Engineer: The target is a DnaA C-terminal domain-containing protein, a chromosomal replication initiator from Chryseobacterium, and this stretch may be one domain of it.
Target sequence: MSDKSSVLKKVKKIVSTEVGITGAELVSQCRKQEFVYARMIFTCICNKRFGITQKEIAEYLKLKQPMISLYLSNTVKDLQHNERFRRKYNACYDRLNKLEEFHDKIEARNRILSK
Starting nanobody, with residues counted straight along the chain: QVQLVESGGGLVQAGGSLRLSCAVSGRTRSIEFLGWFRQAPGKEREFVAGINVFAGTTYVADSAKGRFTISRDNAKNSVYLQMDSLKPEDTALYYCAASTRFLYTDDEIIKAYYYWGQGTQVTVSS

Co-folded model of the target and the binder:
């Protein structure tokens, strides 16, 4: 529970920040394009990066599972055909990767200091 | 971080075939693009072939089109370069490369920041 729940919350914060919307807007039912793009990026990171199932993502976003499958397929299309979307997608991954690198450096330092 | 280990290089006669392998380890889930570059003596490193991890889309440089095929084993985090109809001009040090970004245009692929392997030598004799 805590691993998946904390991942979902972390990814929501990263994506909403990079897209320039609130976390509440990201999980809302609003069909504004920026919100839909944020949900698509959120869905892709949670599913492809962290292995969270489509069913679990659907439950978190309060959407039907076929919508999650559509988000994944539309993400592929927009990554190829929409440069602005591709830049936001990559910026979200950049931030996630930077956070993980920072945590890795802290953990490596802690192992050295504890020796 | 990400570590890349190439294998499969060697000496082969013109017209022959080789299959290069790249084992990817470390934070492999962060990888969005995998590819092969090569560098012949006295020349700049050039793109050969690549694949988007998420979309499965492949890219092959004009010099290798129709002769080289890139593929990936999703389960093993490995990428392969099948090289057929080899020519002496293909002689080079071949590098596996990984990017954490989704890349689509030629410019993006050429200019991206990559993690690099150590390279594997391919020598094609006439």
């Amino acid at each position: 529970m805590s691993d998946k729940s904390s991942v979902l919350k972390k990814v929501k914060k990263i994506v909403s920040t990079e897209v320039g919307i609130t976390g509440a807007e990201l999980v809302s039912q609003c069909r504004k394009q920026e919100f839909v793009y944020a949900r698509m990026i959120f869905t892709c990171i949670c599913n492809k990066r962290f292995g969270i199932t489509q069913k679990e993502i659907a439950e978190y976003l309060k959407l039907k599972q076929p919508m999650i499958s559509l988000y994944l397929s539309n993400t592929v299309k927009d990554l190829q055909h929409n440069e602005r979307f591709r830049r936001k997608y990559n910026a979200c991954y950049d931030r996630l990767n930077k956070l993980e690198e920072f945590h890795d450096k802290i953990e490596a330092r802690n192992r050295i200091l504890s020796k | 971080q990400v570590q890349l280990v190439e294998s499969g290089g060697g000496l082969v006669q013109a017209g022959g075939s080789l299959r290069l392998s790249c084992a990817v380890s470390g934070r492999t889930r962060s990888i969005e693009f995998l590819g092969w570059f090569r560098q012949a003596p006295g020349k700049e490193r050039e793109f050969v072939a690549g694949i988007n991890v998420f979309a499965g889309t492949t890219y092959v440089a004009d010099s290798a089109k129709g002769r080289f095929t890139i593929s990936r084993d999703n389960a093993k985090n490995s990428v392969y370069l099948q090289m057929d109809s080899l020519k002496p001009e293909d002689t080079a040090l071949y590098y596996c490369a990984a990017s954490t970004r989704f890349l689509y245009t030629d410019d993006e692929i050429i200019k991206a920041y990559y993690y690099w392997g150590q390279g594997t030598q391919v020598t094609v004799s006439s």

Analyst: Every structure here, and every gain, loss or tie in binding, is a computed estimate and not a measurement.

Engineer: I'm planning to introduce E32->V + A55->Y + T100->Y. What happens to binding?

Analyst: Predicted binding decreases, by a large margin. In the parent sequence, E32 in CDR1 hydrogen-bonds to the target's Y89 and packs against it. A55 in CDR2 lightly touches the target's V76 and Q80, and T100 in CDR3 brushes its N97. The model finds no reliable placement for the mutant, so its new contacts can't be read. Valine's inability to hydrogen-bond to Y89 may contribute, but the three changes aren't separated.

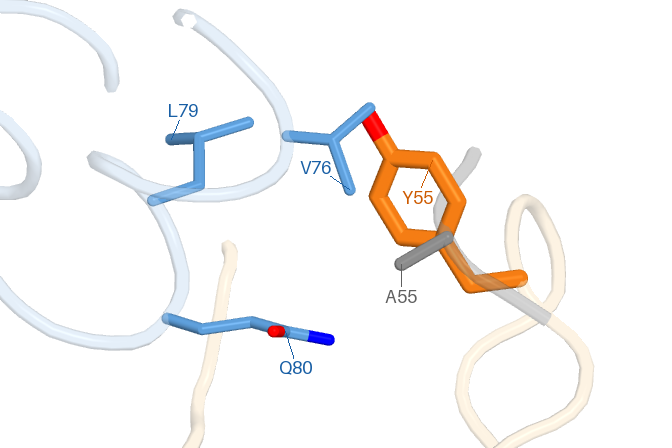
A55->Y near the target's V76, L79 and Q80, with the old side chain gray, the new one orange and the target blue. Dashes in these pictures mark polar contacts in a single prediction; the discussion ignores those that don't recur across predictions.

Engineer: Is F102->M + Y115->W an upgrade over the parent sequence for binding?

Analyst: No, it's a large predicted downgrade. F102, in CDR3, lies against the target's L79, R86 and Y89, while its backbone hydrogen-bonds to the target's N90. Y115 only grazes the target's E101. Again the mutant has no dependable modelled placement. Methionine is greasy but lacks phenylalanine's flat ring, which may matter here, though Y115->W could share the blame.

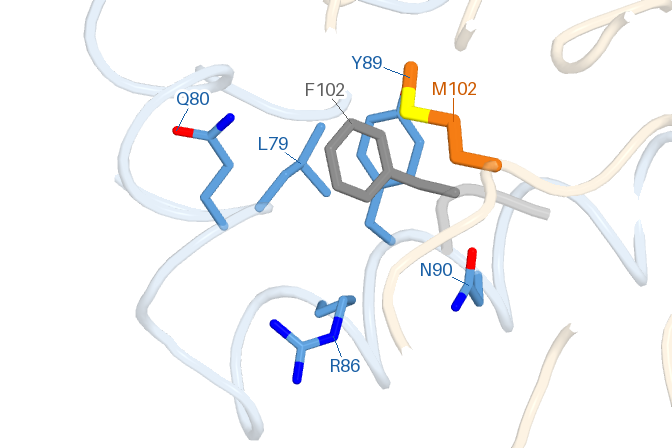
F102->M beside the target's L79, Q80, R86, Y89 and N90.

Engineer: Give a verdict on E32->Q + N52->Q: tighter, looser, or same binding?

Analyst: Tighter, by prediction, so both changes carry forward. Q32 keeps the hydrogen bond to the target's Y89 and now packs on its Y93 as well. Q52, in CDR2, lightly touches the target's Q80, where N52 had no steady contact. Perhaps an uncharged amide suits the space between two tyrosines better than a carboxylate, but the pair is tested together.

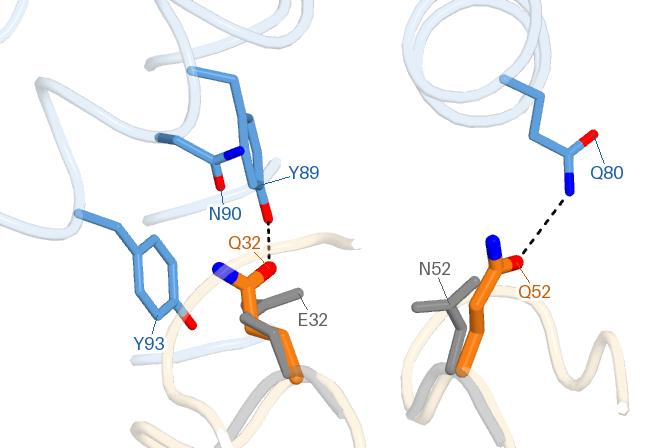
E32->Q and N52->Q with the target's Q80, Y89, N90 and Y93.

Engineer: Is binding to the target diminished in the T100->Y + R101->L mutant?

Analyst: Yes, it is predicted to be diminished. In the new parent sequence, T100 hydrogen-bonds to the target's N97, and R101 packs on N90 and forms a salt bridge with D94. Y100 packs on N97 instead, and L101 keeps only the packing on N90. Losing the charge pair with D94 is a likely cost, although this mutant can't say which change matters.

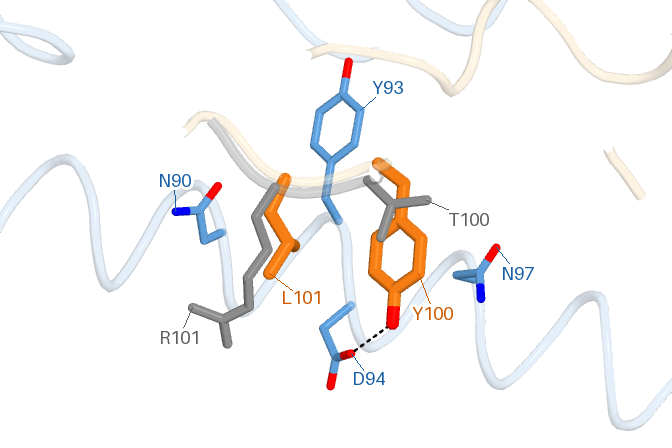
T100->Y and R101->L near the target's N90, Y93, D94 and N97.

Engineer: True or false: the mutant with T100->Y alone binds the target less tightly than the parent sequence does.

Analyst: False; predicted binding is roughly equal, and the parent sequence stays. Y100 swaps a hydrogen bond to the target's N97 for packing on it, which may be an even trade. Because this change alone is neutral, the previous loss points to R101->L, at least in this parent.

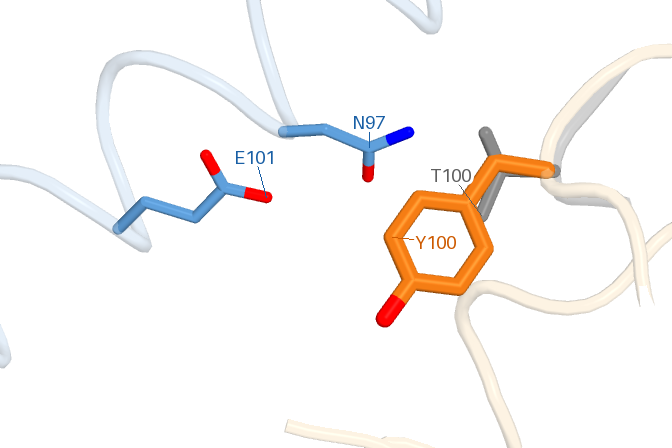
T100->Y beside the target's N97 and E101.

Engineer: I'm planning to introduce A55->K + T57->G + F102->R. What happens to binding?

Analyst: Binding is predicted to fall sharply. K55 packs on the target's V76, but G57 loses T57's hydrogen bond to the target's Q80. R102 keeps the backbone hydrogen bond to N90 and the packing on L79 and Y89, yet gives up F102's contacts with Q80 and R86. A positive charge near the target's own R86 is plausibly unwelcome, but three changes share the result.

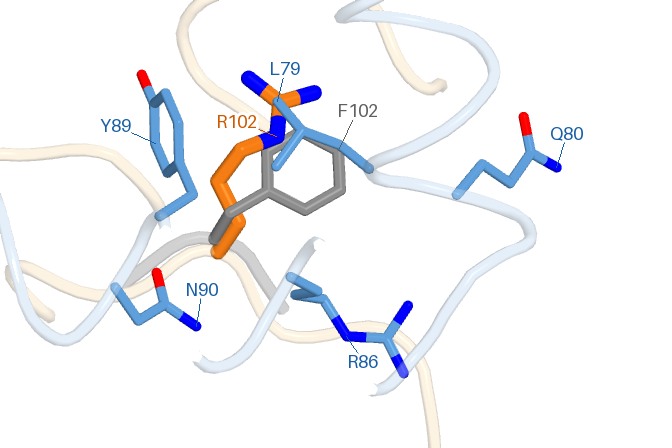
F102->R among the target's L79, Q80, R86, Y89 and N90.

Engineer: Is Q52->V + T100->S + D106->E an upgrade over the parent sequence?

Analyst: No, the prediction is a large downgrade. S100 still hydrogen-bonds to the target's N97, and residue 106 has no steady contact before or after. V52 loses the light touch on the target's Q80, and the unchanged T57 loses its hydrogen bond there too. Valine can't offer glutamine's polar contacts, but the drop looks larger than these contacts explain.

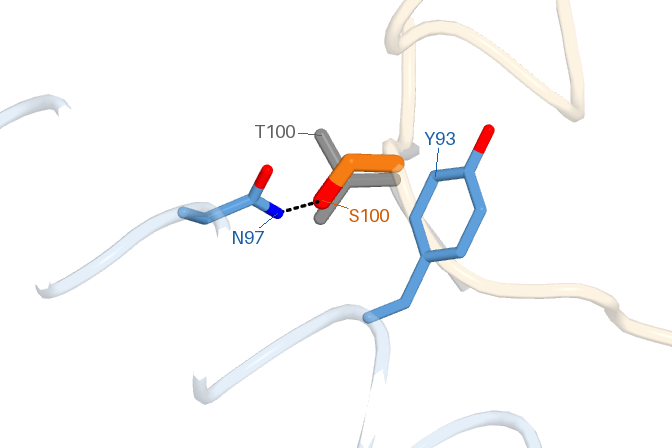
T100->S next to the target's Y93 and N97.

Engineer: Give a verdict on S30->N + T57->H + T105->I: tighter, looser, or same?

Analyst: Looser, according to the model. N30, in CDR1, gains a hydrogen bond to the target's R49, where S30 made only light contacts. H57 merely touches the target's Q80, losing T57's hydrogen bond, and I105 grazes R86 much as T105 does. The lost hydrogen bond may outweigh the new one, but the changes aren't separated.

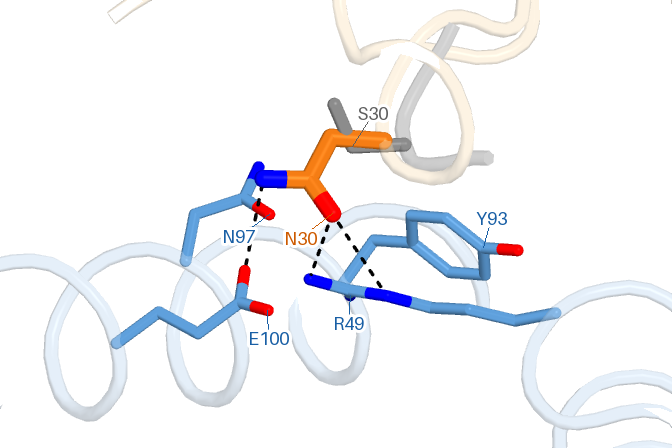
S30->N near the target's R49, Y93, N97 and E100.

Engineer: Is binding diminished in the R101->L + Y104->D + Y113->K mutant?

Analyst: No; it is predicted to be enhanced, and all three changes carry forward. L101 gives up the salt bridge with the target's D94 but packs on N90, Y93 and D94. D104 in the binder's CDR3 replaces a tyrosine that packed on Q80 and R86, and forms a salt bridge with R86. Residue 113 has no steady contact either way. The new charge pair may offset the one lost at 101, though credit stays shared.

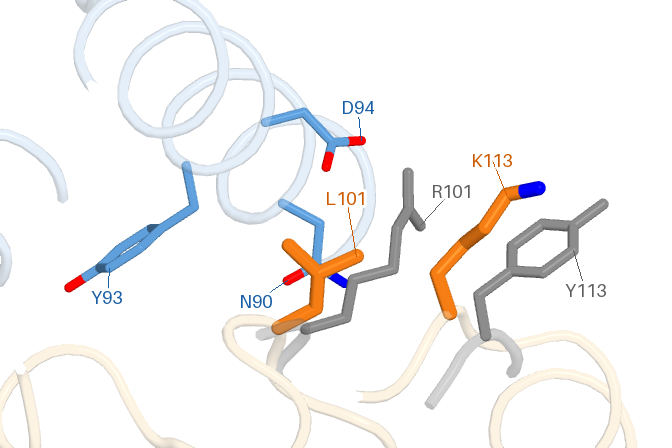
R101->L and Y113->K with the target's N90, Y93 and D94.

Engineer: True or false: the F54->S + F102->Y mutant binds the target less tightly than the parent sequence does.

Analyst: True; it is predicted to bind far less tightly. F54, in CDR2, packs on the target's K48, and F102 on its L79, Q80, R86 and Y89. The mutant has no trustworthy modelled placement. Serine is too small to replace F54's packing, and tyrosine brings a polar hydroxyl to a largely greasy spot; either could hurt.

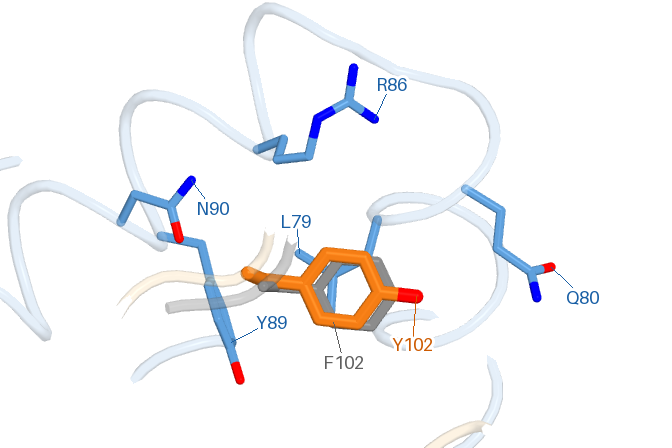
F102->Y by the target's L79, Q80, R86, Y89 and N90.

Engineer: I'm planning to introduce Q32->W + Q52->T + L101->Y. What happens to binding?

Analyst: Predicted binding drops heavily. The parent's Q32 hydrogen-bonds to the target's Y89 and packs on Y89 and Y93, Q52 now hydrogen-bonds to Q80, and L101 packs on N90, Y93 and D94. No clear placement emerges for the mutant. Two larger aromatic side chains may crowd this surface, but that is a guess from size alone.

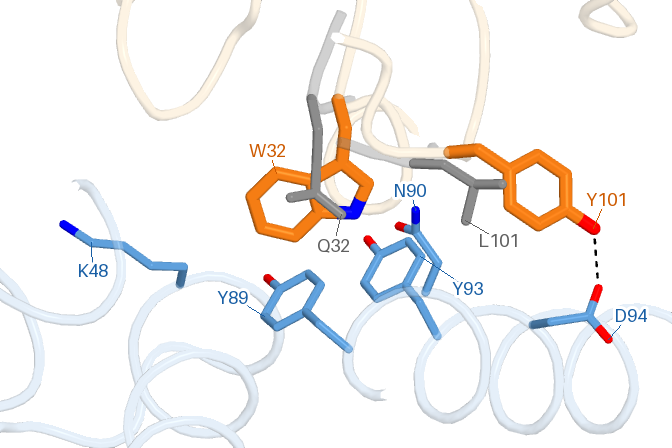
Q32->W and L101->Y near the target's K48, Y89, N90, Y93 and D94.

Engineer: Is F102->I + D104->E + E108->D an upgrade?

Analyst: No, it's a large predicted downgrade. I102 keeps most of F102's contacts but loses the packing on the target's Q80. The binder's E104 packs on Q80 and R86 without the salt bridge D104 makes to R86. D108 loses steady contact altogether, where E108 packs on R86 and pairs with its charge. Weaker charge pairing at R86 is a reasonable suspect.

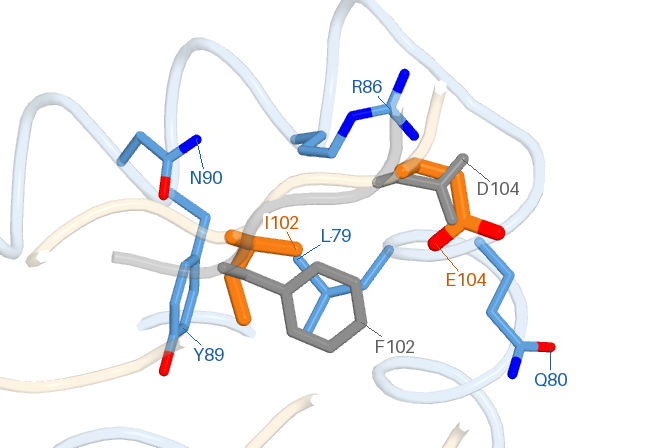
F102->I and D104->E around the target's L79, Q80, R86, Y89 and N90.

Engineer: Give a verdict on S30->Y alone: tighter, looser, or same?

Analyst: Tighter, by prediction, and the change carries forward. S30 packs on the target's R49; Y30 does so too, and also packs on and hydrogen-bonds to E100. Q1 loses a hydrogen bond to the target's D104, evidently a tolerable loss. As a single change, this gain belongs to S30->Y, probably through tyrosine's greater reach and its hydroxyl.

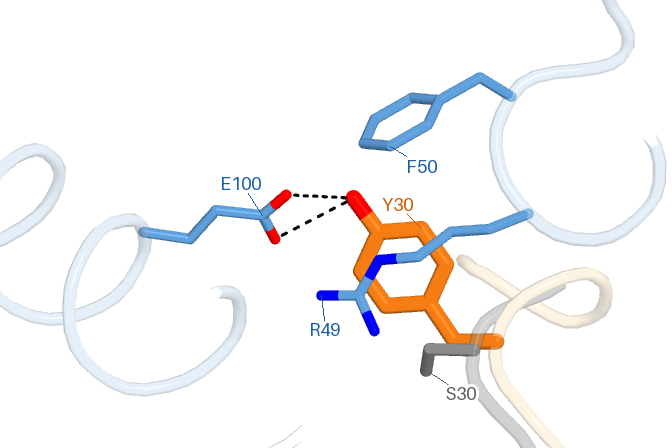
S30->Y with the target's R49, F50 and E100.

Engineer: Is binding diminished in the R27->Y + R29->W + L101->S mutant?

Analyst: Yes, severely, by prediction. In CDR1, R27 forms salt bridges with the target's E100 and D104, while R29's side chain hydrogen-bonds to the backbone of N47 and K48 and packs on R49. L101 packs on N90 and D94. The mutant's placement is unresolved. Neither Y27 nor W29 carries arginine's positive charge, so losing the salt bridges is a likely part of the cost.

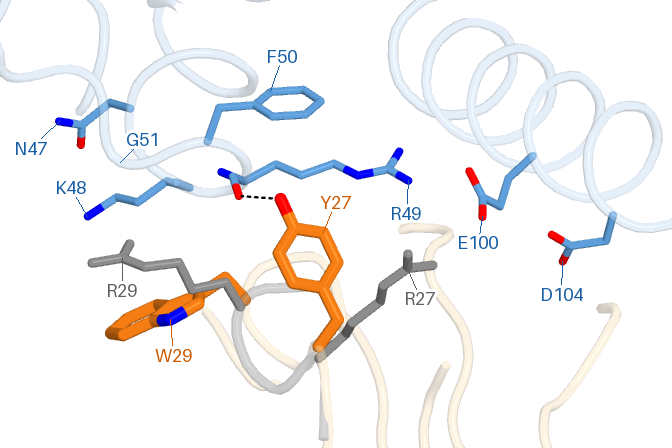
R27->Y and R29->W near the target's N47, K48, R49, F50, G51, E100 and D104.

Engineer: True or false: the R29->N + A55->F + F102->Y mutant binds less tightly than the parent sequence.

Analyst: True, and the predicted loss is large. R29 holds the backbone of the target's N47 and K48, A55 lightly touches V76 and Q80, and F102 packs on L79, Q80 and Y89. The model can't place the mutant convincingly. Asparagine is shorter than arginine and uncharged, so it may not replace R29's contacts, but the other changes may matter as much.

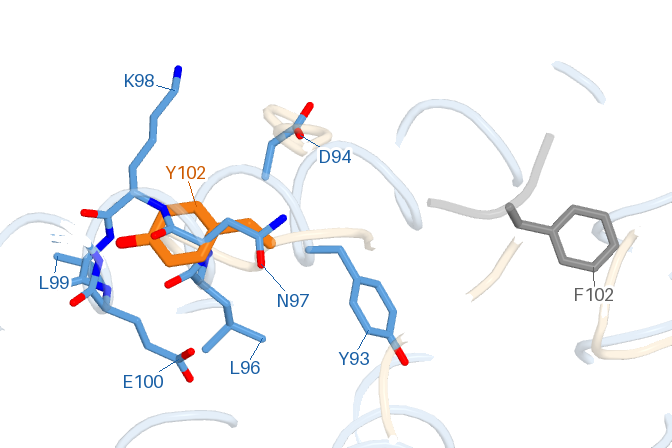
F102->Y, laid onto the earlier design's pose, with the target's Y93, D94, L96, N97, K98, L99, E100 and E101.

Engineer: I'm planning to introduce R29->T + Q32->F + L101->Y. What happens to binding?

Analyst: Binding is predicted to decrease greatly. The changes put at risk R29's hold on the target's N47 and K48, Q32's hydrogen bond to Y89, and L101's packing on N90 and D94. Again, no firm placement shows what replaces them. Phenylalanine can't make Q32's side-chain hydrogen bond, one plausible cost among three changes.

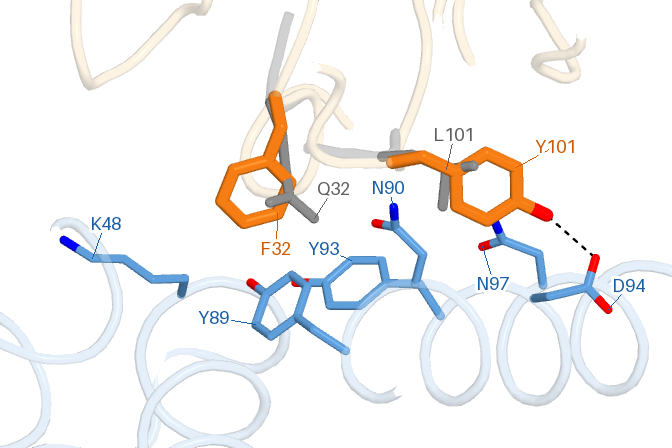
Q32->F and L101->Y by the target's K48, Y89, N90, Y93, D94 and N97.

Engineer: Is Q32->Y + T100->R an upgrade over the parent sequence?

Analyst: No, it's a large predicted downgrade. Q32 contacts the target's Y89 and Y93, and T100 hydrogen-bonds to N97. The mutant's placement is too uncertain to read. Tyrosine and arginine can both hydrogen-bond, so the known contacts don't explain the size of this loss.

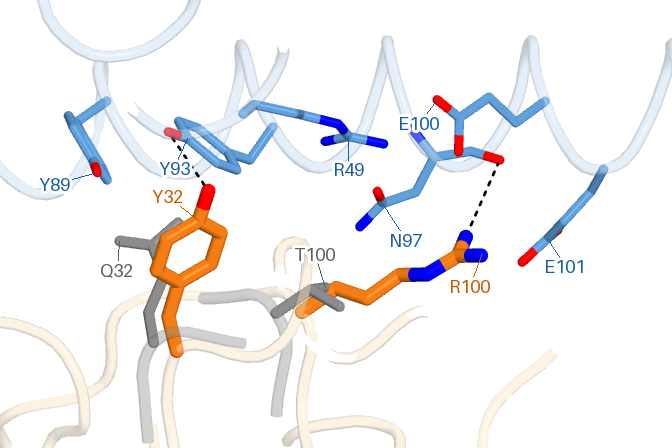
Q32->Y and T100->R near the target's R49, Y89, Y93, N97, E100 and E101.

Engineer: Which sequence stands as the overall best?

Analyst: The S30->Y mutant, which also carries E32->Q, N52->Q, R101->L, Y104->D and Y113->K. It is predicted to bind far better than the starting nanobody.
Final sequence: QVQLVESGGGLVQAGGSLRLSCAVSGRTRYIQFLGWFRQAPGKEREFVAGIQVFAGTTYVADSAKGRFTISRDNAKNSVYLQMDSLKPEDTALYYCAASTLFLDTDDEIIKAKYYWGQGTQVTVSS

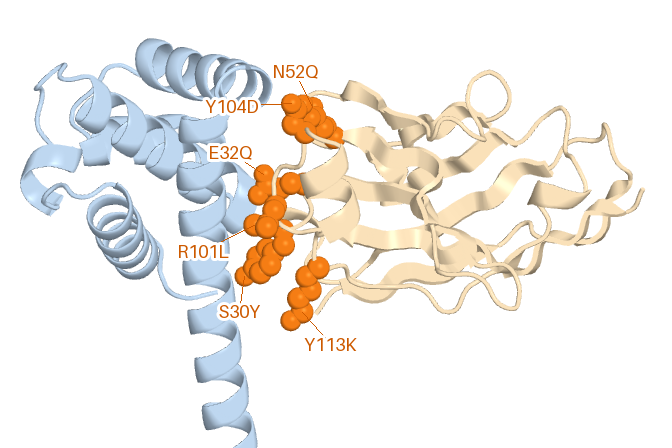
The whole final complex, target pale blue and binder pale orange, with side chains that differ from the start as orange spheres.

Engineer: So what does this target want from a binder?

Analyst: The predictions favor a greasy, aromatic anchor at 102, against the target's L79, Q80 and Y89. Methionine, isoleucine, arginine and tyrosine all appear there in much weaker mutants, though always with other changes. Around it, they favor acids at 104 and 108 facing the target's R86, and arginine at 27 facing its E100 and D104. Arginine at 29, reaching the backbone of N47 and K48, also looks worth keeping.

At 30, tyrosine has the clearest support, because it was tested alone. At 32, glutamine fits beside Y89 and Y93; valine and the large aromatics all sit in losing combinations. Polar side chains at 52 and 57 suit the target's Q80, while F54 covers K48. Position 100 can hydrogen-bond to N97 through threonine, and tyrosine was neutral there in an earlier parent. Leucine at 101 works alongside D104, but appeared costly before that acid was present.

What to avoid, with the doubt that grouped changes leave, is trading away the charge pairs, putting polar or charged groups at 102, or adding bulk at 32 and 55.